Mutating a minibinder against a Cupin 2 conserved barrel domain protein

Target, Cupin 2 conserved barrel domain protein: MLIVAKEADLRIGTGRTVRFEGEGYGSGISYFHVENEPGQGPDAHVHPYSETWVVLAGTAHMRTADGETLAHAGDVVVVGPDTAHAFRAAGTETLRMMCIHASPRIQQEFLADDESERLAVAF

Starting minibinder: LREIAERLERLLAKVESQIPPVLANAIREIIEVAYENASKELSRLRELIKELVPLVIEFKETAERDGSASQEVIDEVYRVVNDLENRFLYN

The predicted pose of the binder on its target:
């Protein structure tokens, strides 16, 4: 079986973000391909599976319950299941990054603000 | 969530005369929910943001065609809504 999905059909929202859920294609993964302007990124959340980030351009400032780092183009960052995390595009360049979920469906739960601050994952 | 509501209030005050009433009302509803739900549960807020996206896209297409809003207003509405998408929908 070979399926080709076109980027134009996967693009969502007001920008250039791509959302791919593998369930509809027989794939075991899902992902977002994000293009974040400096300061953009998600609030803190968790998944019941691991997530792998591959930075394609720019810099990501990542905060997780298990550590904080800057990730640059070419870097790969992995967080395990149920690990609170958030990121922001850092510096002055647009962040382009693959956010790969180890699941054919995207699942997430946001943390409450006080929990995000307690775990030092809030931006 | 208070910070988001306040940002949206400032946006609305600046652009309300140049955007369709349906879009203004959608933003207003998000403001109300953001003030009410400082709690853990964000499902309603996410639903409202998803519903906002097509209204913003239609606004841009229409306003660029007929000149009903300045490009400055169009760009600012897009930037604010894109920030919300990245914060709440792409995770």
């Amino acid at each position: 079986m070979l399926i080709v999905a076109k980027e134009a059909d996967l693009r969502i929202g007001t920008g250039r973000t791509v959302r791919f859920e593998g369930e509809g294609y027989g794939s075991g993964i899902s992902y977002f391909h994000v293009e974040n302007e400096p300061g953009q990124g998600p609030d803190a959340h968790v998944h019941p599976y691991s997530e792998t980030w591959v930075v394609l351009a720019g810099t990501a400032h990542m905060r997780t319950a298990d550590g904080e780092t800057l990730a640059h183009a070419g870097d790969v960052v992995v967080v395990g299941p149920d690990t609170a995390h958030a990121f922001r595009a850092a510096g002055t360049e647009t962040l382009r990054m693959m956010c790969i979920h180890a699941s054919p469906r995207i699942q997430q739960e946001f943390l409450a603000d006080d929990e995000s601050e307690r775990l030092a994952v809030a931006f | 969530l208070r910070e988001i509501a306040e940002r949206l209030e400032r946006l609305l005050a600046k652009v309300e005369s140049q955007i369709p009433p349906v879009l203004a009302n959608a933003i207003r509803e998000i403001i109300e929910v953001a003030y009410e739900n400082a709690s853990k549960e964000l499902s309603r807020l996410r639903e409202l943001i998803k519903e906002l996206v097509p209204l913003v896209i239609e606004f841009k297409e229409t306003a660029e065609r007929d000149g009903s809003a300045s490009q400055e207003v169009i760009d600012e509405v897009y930037r604010v809504v894109n920030d919300l998408e990245n914060r709440f929908l792409y995770n």

Every structure and outcome described here is a computed prediction, not a measurement.

1. The first candidate carries Tyr78Arg in binder helix 4, where the tyrosine rests against target Thr14. The mutation is predicted to be harmless but brings no advantage, so the starting design remains the current lead. Arginine keeps the packing and adds a hydrogen bond to the Thr14 backbone, which suggests that this contact does not need a ring.

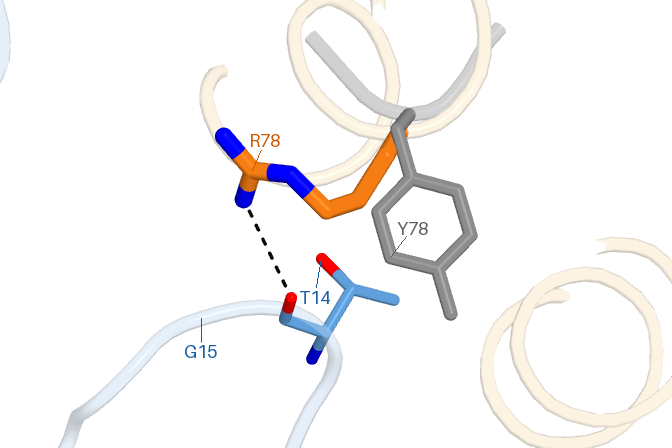
Tyr78Arg beside target Thr14 and Gly15, with the old side chain gray, the new one orange and target residues blue. Only one of the repeated predictions is pictured each time, with dashes for its possible hydrogen bonds; the text counts only contacts that most of the models share.

2. Asn82Ser shortens a helix 4 side chain that hydrogen-bonds to target Thr14 and Gln40. Predicted binding is about the same, and the mutation is set aside. Serine retains only the bond to Gln40, while the backbone of binder Asn91 gains one to target His47. The side-chain bond to Thr14 may be dispensable, or its loss offset.

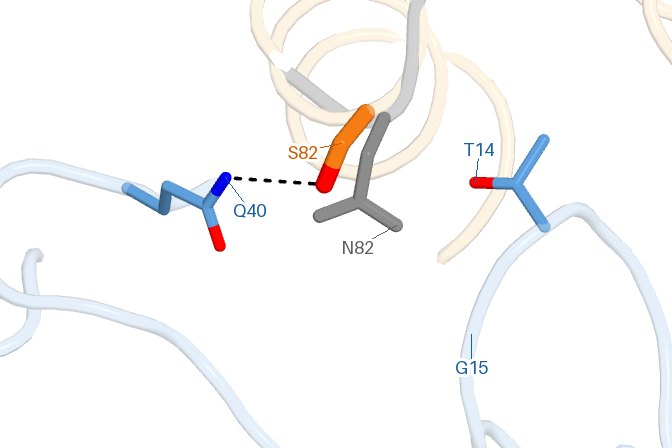
Asn82Ser with target Thr14, Gly15 and Gln40.

3. Arg87Val replaces a helix 4 arginine that holds target Asp43 through packing, a salt bridge and a hydrogen bond between backbones, although it also lies near the like-charged target Arg88. The modelled interface deteriorates, and arginine stays. Valine preserves the packing and backbone bond but has no charge, so the salt bridge probably outweighs any repulsion from Arg88.

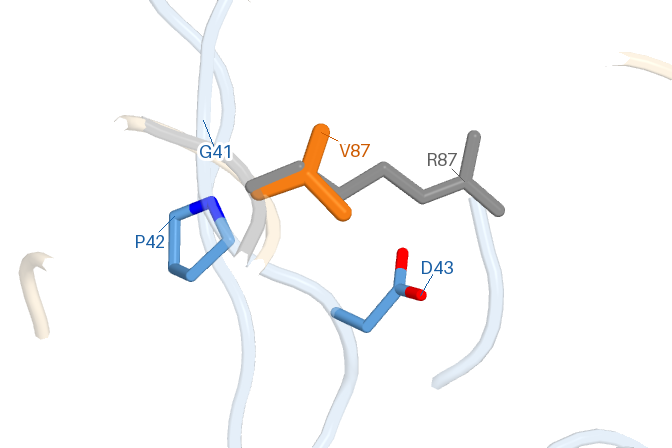
Arg87Val with target Gly41, Pro42 and Asp43.

4. Leu42Gln puts a polar group in a binder loop where leucine lies against target Phe110. The effect is predicted to be neutral, and the current lead stands. Glutamine leaves the ring and hydrogen-bonds to target Asp113, apparently an even exchange of a hydrophobic contact for a polar one.

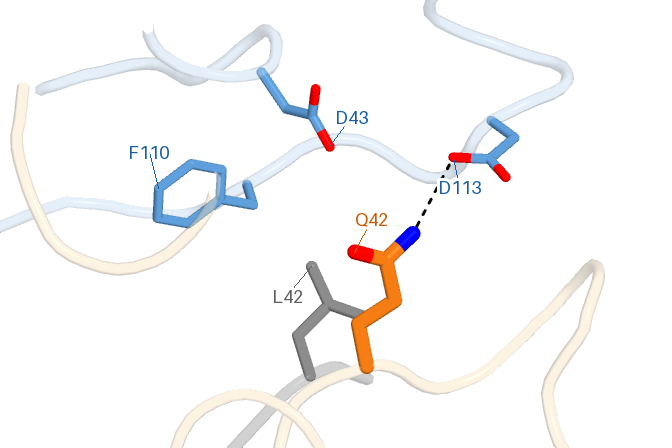
Leu42Gln with target Asp43, Phe110 and Asp113.

5. Glu85Ser trims a helix 4 glutamate that fits against target Gly13 and Thr14 and hydrogen-bonds to both the backbone and side chain of that threonine. The mutation is predicted to diminish binding and is dropped. Serine makes no lasting contact, and binder Asn82 loses its side-chain bonds to target Thr14 and Gln40, though other contacts with Thr14 appear. Glutamate's reach and its ability to accept hydrogen bonds seem to secure this target loop.

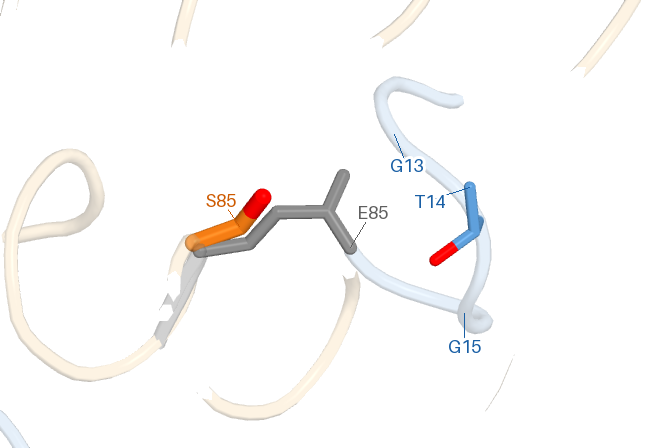
Glu85Ser with target Gly13, Thr14 and Gly15.

6. Asn86His alters a helix 4 residue that hydrogen-bonds to target Asn36 and Gln40 and leans on the latter. The modelled interface improves, and this candidate becomes the current lead. Histidine keeps those contacts, adds packing against Asn36 and bonds to the backbone of target Glu35. Elsewhere, binder Arg46 leaves target Phe110, and both it and the binder Asn91 backbone bond to target Gln108. The imidazole ring probably helps by filling more space while remaining able to hydrogen-bond.

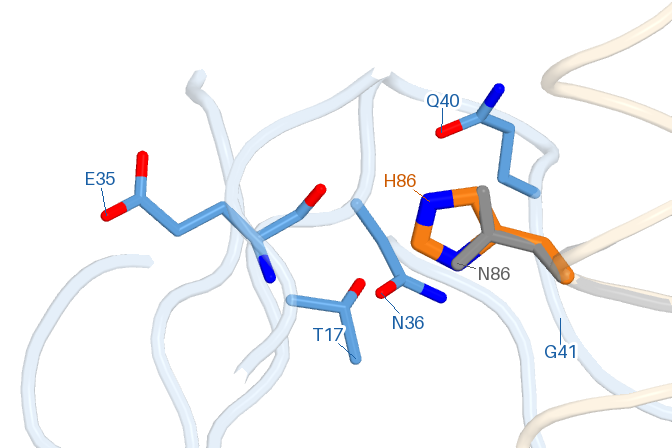
Asn86His with target Thr17, Glu35, Asn36, Gln40 and Gly41.

7. Tyr90Met changes the binder's C-terminal loop, where tyrosine sits on a largely hydrophobic patch formed by target Ile12, Thr17 and Phe32. It is predicted to be harmful and is not kept. Methionine touches the same residues, so the contacts alone do not explain the result. A broad, rigid ring may cover the patch better than a flexible chain.

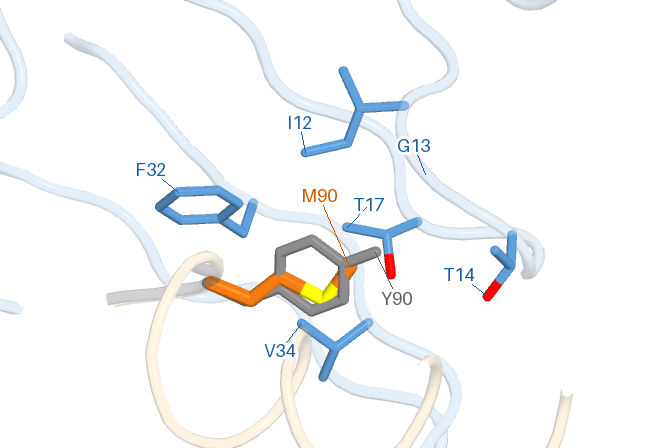
Tyr90Met with target Ile12, Gly13, Thr14, Thr17, Phe32 and Val34.

8. Tyr90Leu presents a branched aliphatic side chain to the same patch. The modelled interface deteriorates sharply, so tyrosine remains. Leucine reaches target Ile12 and Thr17 but misses Phe32. Binder Arg46 and Asn91 lose their bonds to target Gln108, Asn91 gains one to target His45, and Arg46 replaces binder Leu42 on target Phe110. Hydrophobicity seems insufficient without the reach to span the patch.

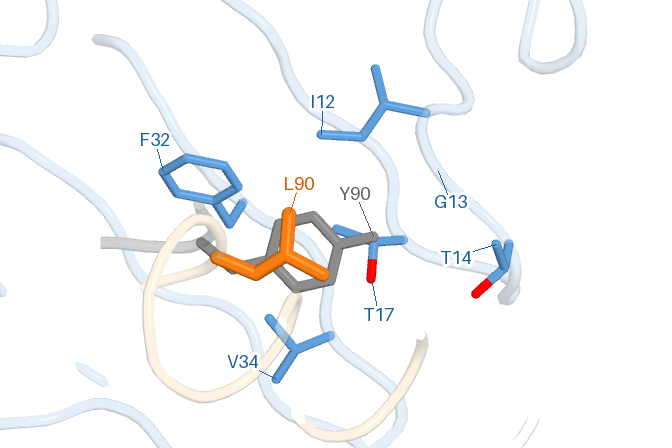
Tyr90Leu with target Ile12, Gly13, Thr14, Thr17, Phe32 and Val34.

9. His86Val removes the binder ring that hydrogen-bonds to target Glu35, Asn36 and Gln40. Predicted binding falls steeply, and the current lead keeps histidine. Valine only nestles against target Gln40 and Gly41, and the binder's bonds to target Gln108 disappear as well. Since both asparagine and histidine can hydrogen-bond here, the likely fault is a nonpolar side chain facing polar partners.

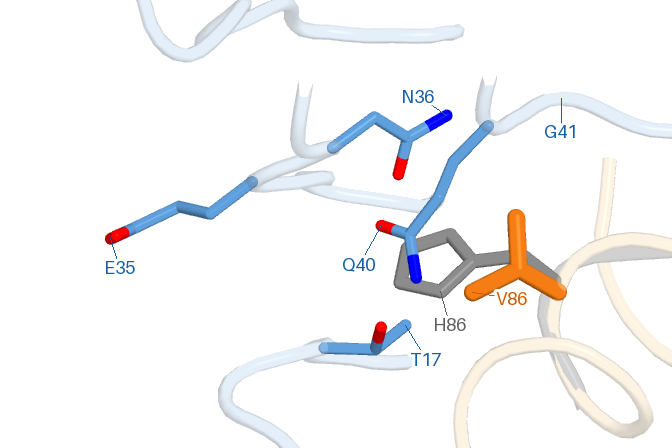
His86Val with target Thr17, Glu35, Asn36, Gln40 and Gly41.

10. Asn91Leu changes the binder's last residue, which contacts target His45 and Phe110 and bonds through its backbone to target Gln108. The modelled interface is neither better nor worse, and asparagine is retained. Leucine extends the packing to target Pro42 and Gln108, while its backbone bonds to target His47 instead. Extra packing may be worth little at a chain end, which is often mobile.

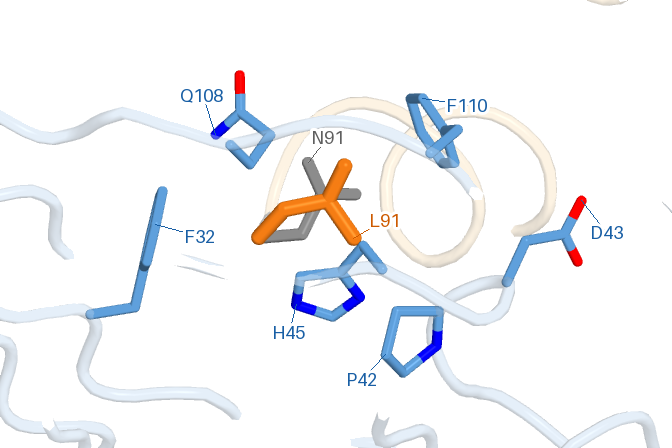
Asn91Leu with target Phe32, Pro42, Asp43, His45, Gln108 and Phe110.

11. Tyr90Pro exchanges the binder ring lying on target Ile12, Thr17 and Phe32 for a small residue that constrains the backbone. This is predicted to diminish binding, and the candidate is discarded. The binder shifts, proline merely grazes target Phe32, Gln108 and Phe110, and binder Asn91 comes away from target His45. As with methionine and leucine, the missing aromatic surface is a plausible cause.

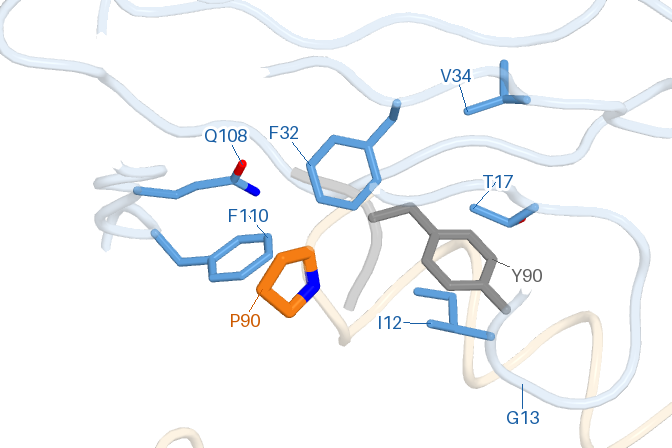
Tyr90Pro with target Ile12, Gly13, Thr17, Phe32, Val34, Gln108 and Phe110.

12. Val81Ala shrinks a helix 4 residue that only brushes target Thr14. It is predicted to be harmless, without displacing the current lead. Alanine's contact is similarly faint, and binder Tyr78 gains a bond to the Thr14 backbone. Position 81 appears too peripheral for this size difference to matter.

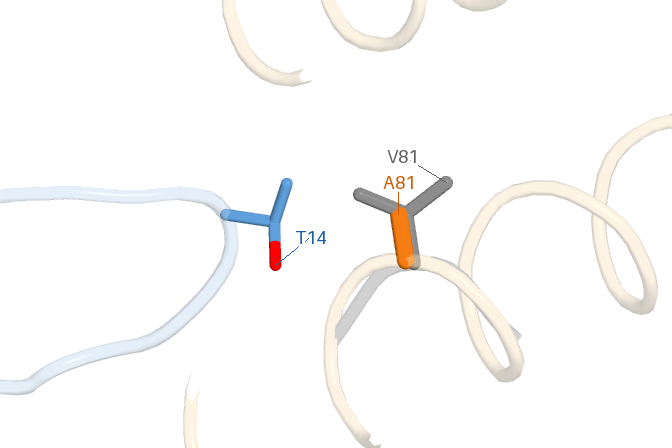
Val81Ala with target Thr14.

13. Ser43Pro falls at the start of binder helix 3, where serine has no persistent contact with the target. The mutation is predicted to boost binding and joins His86 in the current lead. Proline settles against target Asp113, binder Glu29 forms a salt bridge with target Arg19, and binder Lys40 pairs with target Glu109 and bonds to the target Phe110 backbone. In exchange, binder Arg46, Val53 and Asp83 lose contacts with target Gln108, Gly13 and Gln40, respectively. Proline often suits the first turn of a helix, and here it may hold the preceding loop in a favorable position.

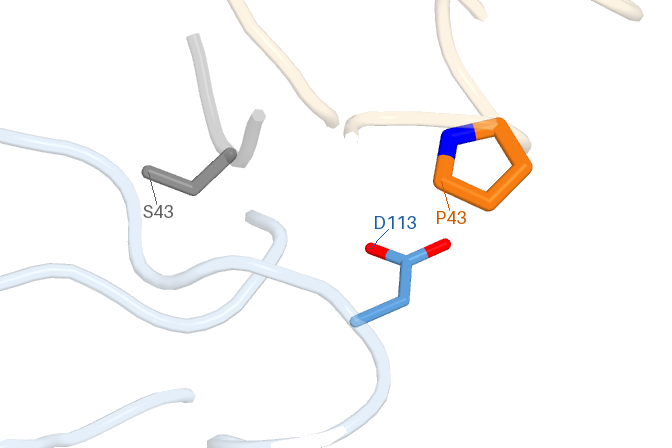
Ser43Pro with target Asp113, the old binder overlaid on the new pose.

14. Tyr78Met replaces the helix 4 ring that rests on target Thr14. Predicted binding hardly changes, and tyrosine stays. Methionine makes the same contact, while the binder Asn91 backbone gains bonds to target His45 and His47 and binder Tyr90 slips off target Phe32. Together with the arginine result, this suggests that various long side chains can serve at position 78.

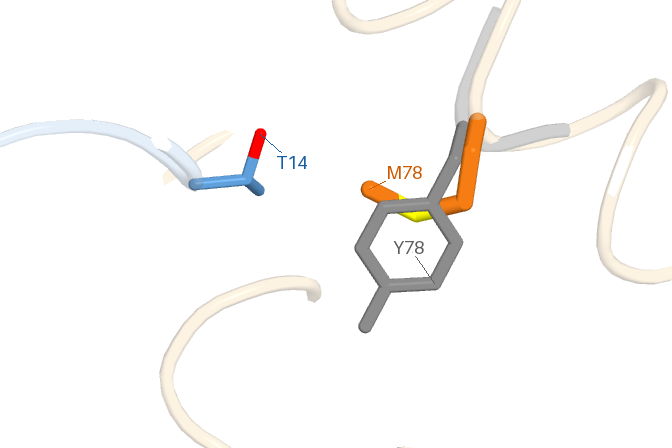
Tyr78Met with target Thr14.

15. Arg44Lys swaps one positive residue for another in helix 3, where arginine skims target Asp43 and Asp113. The modelled interface holds steady, and the mutation is not adopted. Lysine has only a glancing contact with Asp43. With the charge conserved at a marginal position, there is probably little to gain or lose.

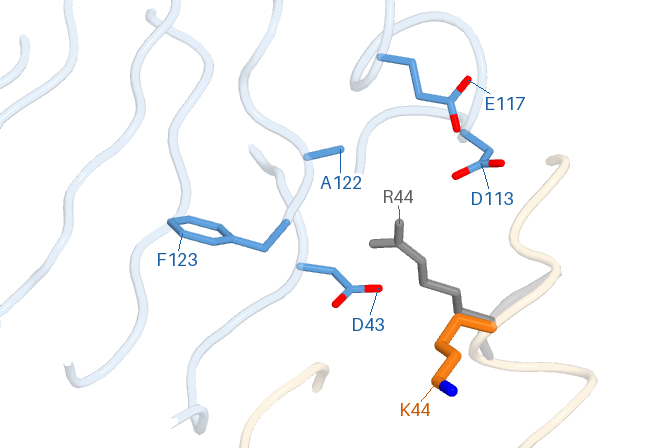
Arg44Lys with target Asp43, Asp113, Glu117, Ala122 and Phe123.

16. Asp75Asn removes a charge from a helix 4 position that has no regular partner on the target. It is predicted to be neutral, leaving the current lead in place. Asparagine finds no partner either, so this charge seems to contribute little to the interface.

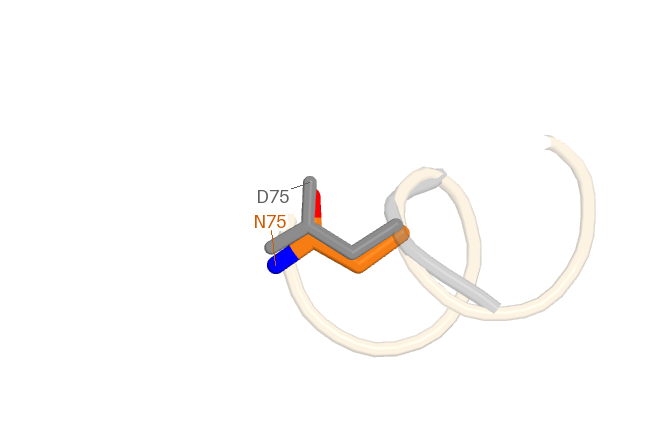
Asp75Asn, with no target residue near enough to be drawn.

17. Arg87Gln substitutes a neutral, polar side chain for the binder arginine that pairs with target Asp43. The mutation is predicted to be harmful and is left behind. Glutamine keeps only the bond between backbones, and new packing by binder Val22 on target Gly13 and binder Asn91 on target Gln108 does not compensate. Valine and glutamine both forfeit the salt bridge, which points to positive charge as the important feature.

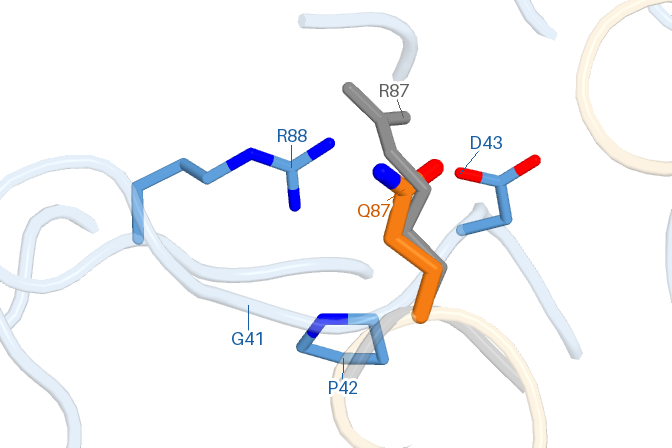
Arg87Gln with target Gly41, Pro42, Asp43 and Arg88.

18. Pro43Ile places a larger hydrophobic residue where the binder's proline meets target Asp113. The modelled interface deteriorates, so proline is kept. Isoleucine makes no stable contact, and the contacts given up when proline arrived return. Binder Glu29 loses its salt bridge to target Arg19, and binder Lys40 its bond to the target Phe110 backbone. Since neither serine nor isoleucine matches proline, backbone geometry probably matters more here than hydrophobicity.

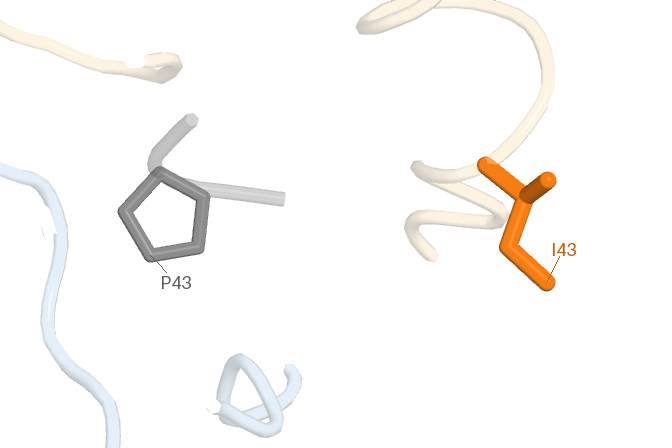
Pro43Ile, with the old binder overlaid on the new pose and no target residue near enough to be drawn.

19. Leu89Ala cuts back a helix 4 leucine that makes only light contact with target Ile12 and Phe32. It is predicted to diminish binding greatly and is rejected. Alanine retains just a faint touch on Phe32, a change too small to explain the outcome. Leucine may support the binder's own fold or help position its neighbor Tyr90.

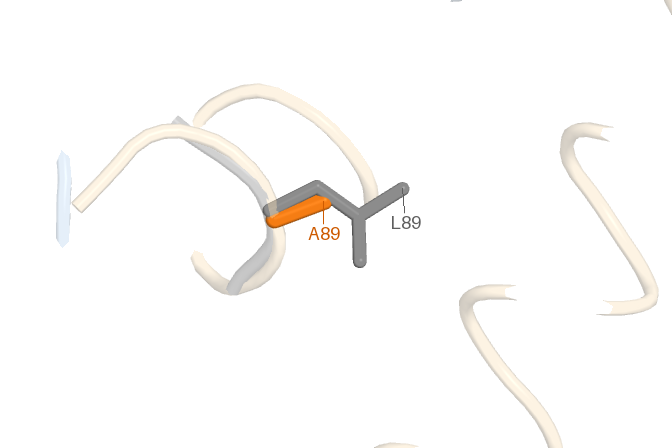
Leu89Ala, with no target residue close enough to be shown.

The best design overall carries Asn86His and Ser43Pro. Its interface is modelled with confidence, and it is predicted to bind far better than the starting design.

Final minibinder: LREIAERLERLLAKVESQIPPVLANAIREIIEVAYENASKELPRLRELIKELVPLVIEFKETAERDGSASQEVIDEVYRVVNDLEHRFLYN

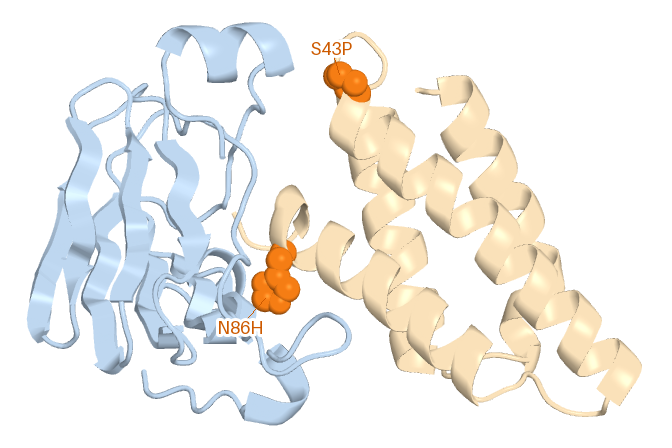
The whole final complex, with the target pale blue, the binder pale orange and the side chains that differ from the start as orange spheres.

For this target, the predictions favor an interface built around the end of binder helix 4 and the loop after it. Position 85 does best with a long hydrogen-bond acceptor, glutamate, facing target Gly13 and Thr14. Position 86 favors a polar ring, histidine, against target Asn36 and Gln40. Position 87 calls for arginine's positive charge opposite target Asp43, and position 90 for tyrosine's aromatic ring over target Ile12, Thr17 and Phe32. Leucine at 89 is worth keeping despite its sparse contacts. In a second region, proline at binder position 43 meets target Asp113 and is accompanied by salt bridges from binder Glu29 and Lys40 to target Arg19 and Glu109.

The predictions argue against shortening binder residues 85 or 89, making 86 nonpolar, neutralizing 87, removing the aromatic ring at 90 or giving up proline at 43. Binder positions 42, 44, 75, 78, 81, 82 and 91 tolerate the mutations tried, but none of these improves predicted binding, even when it adds a contact.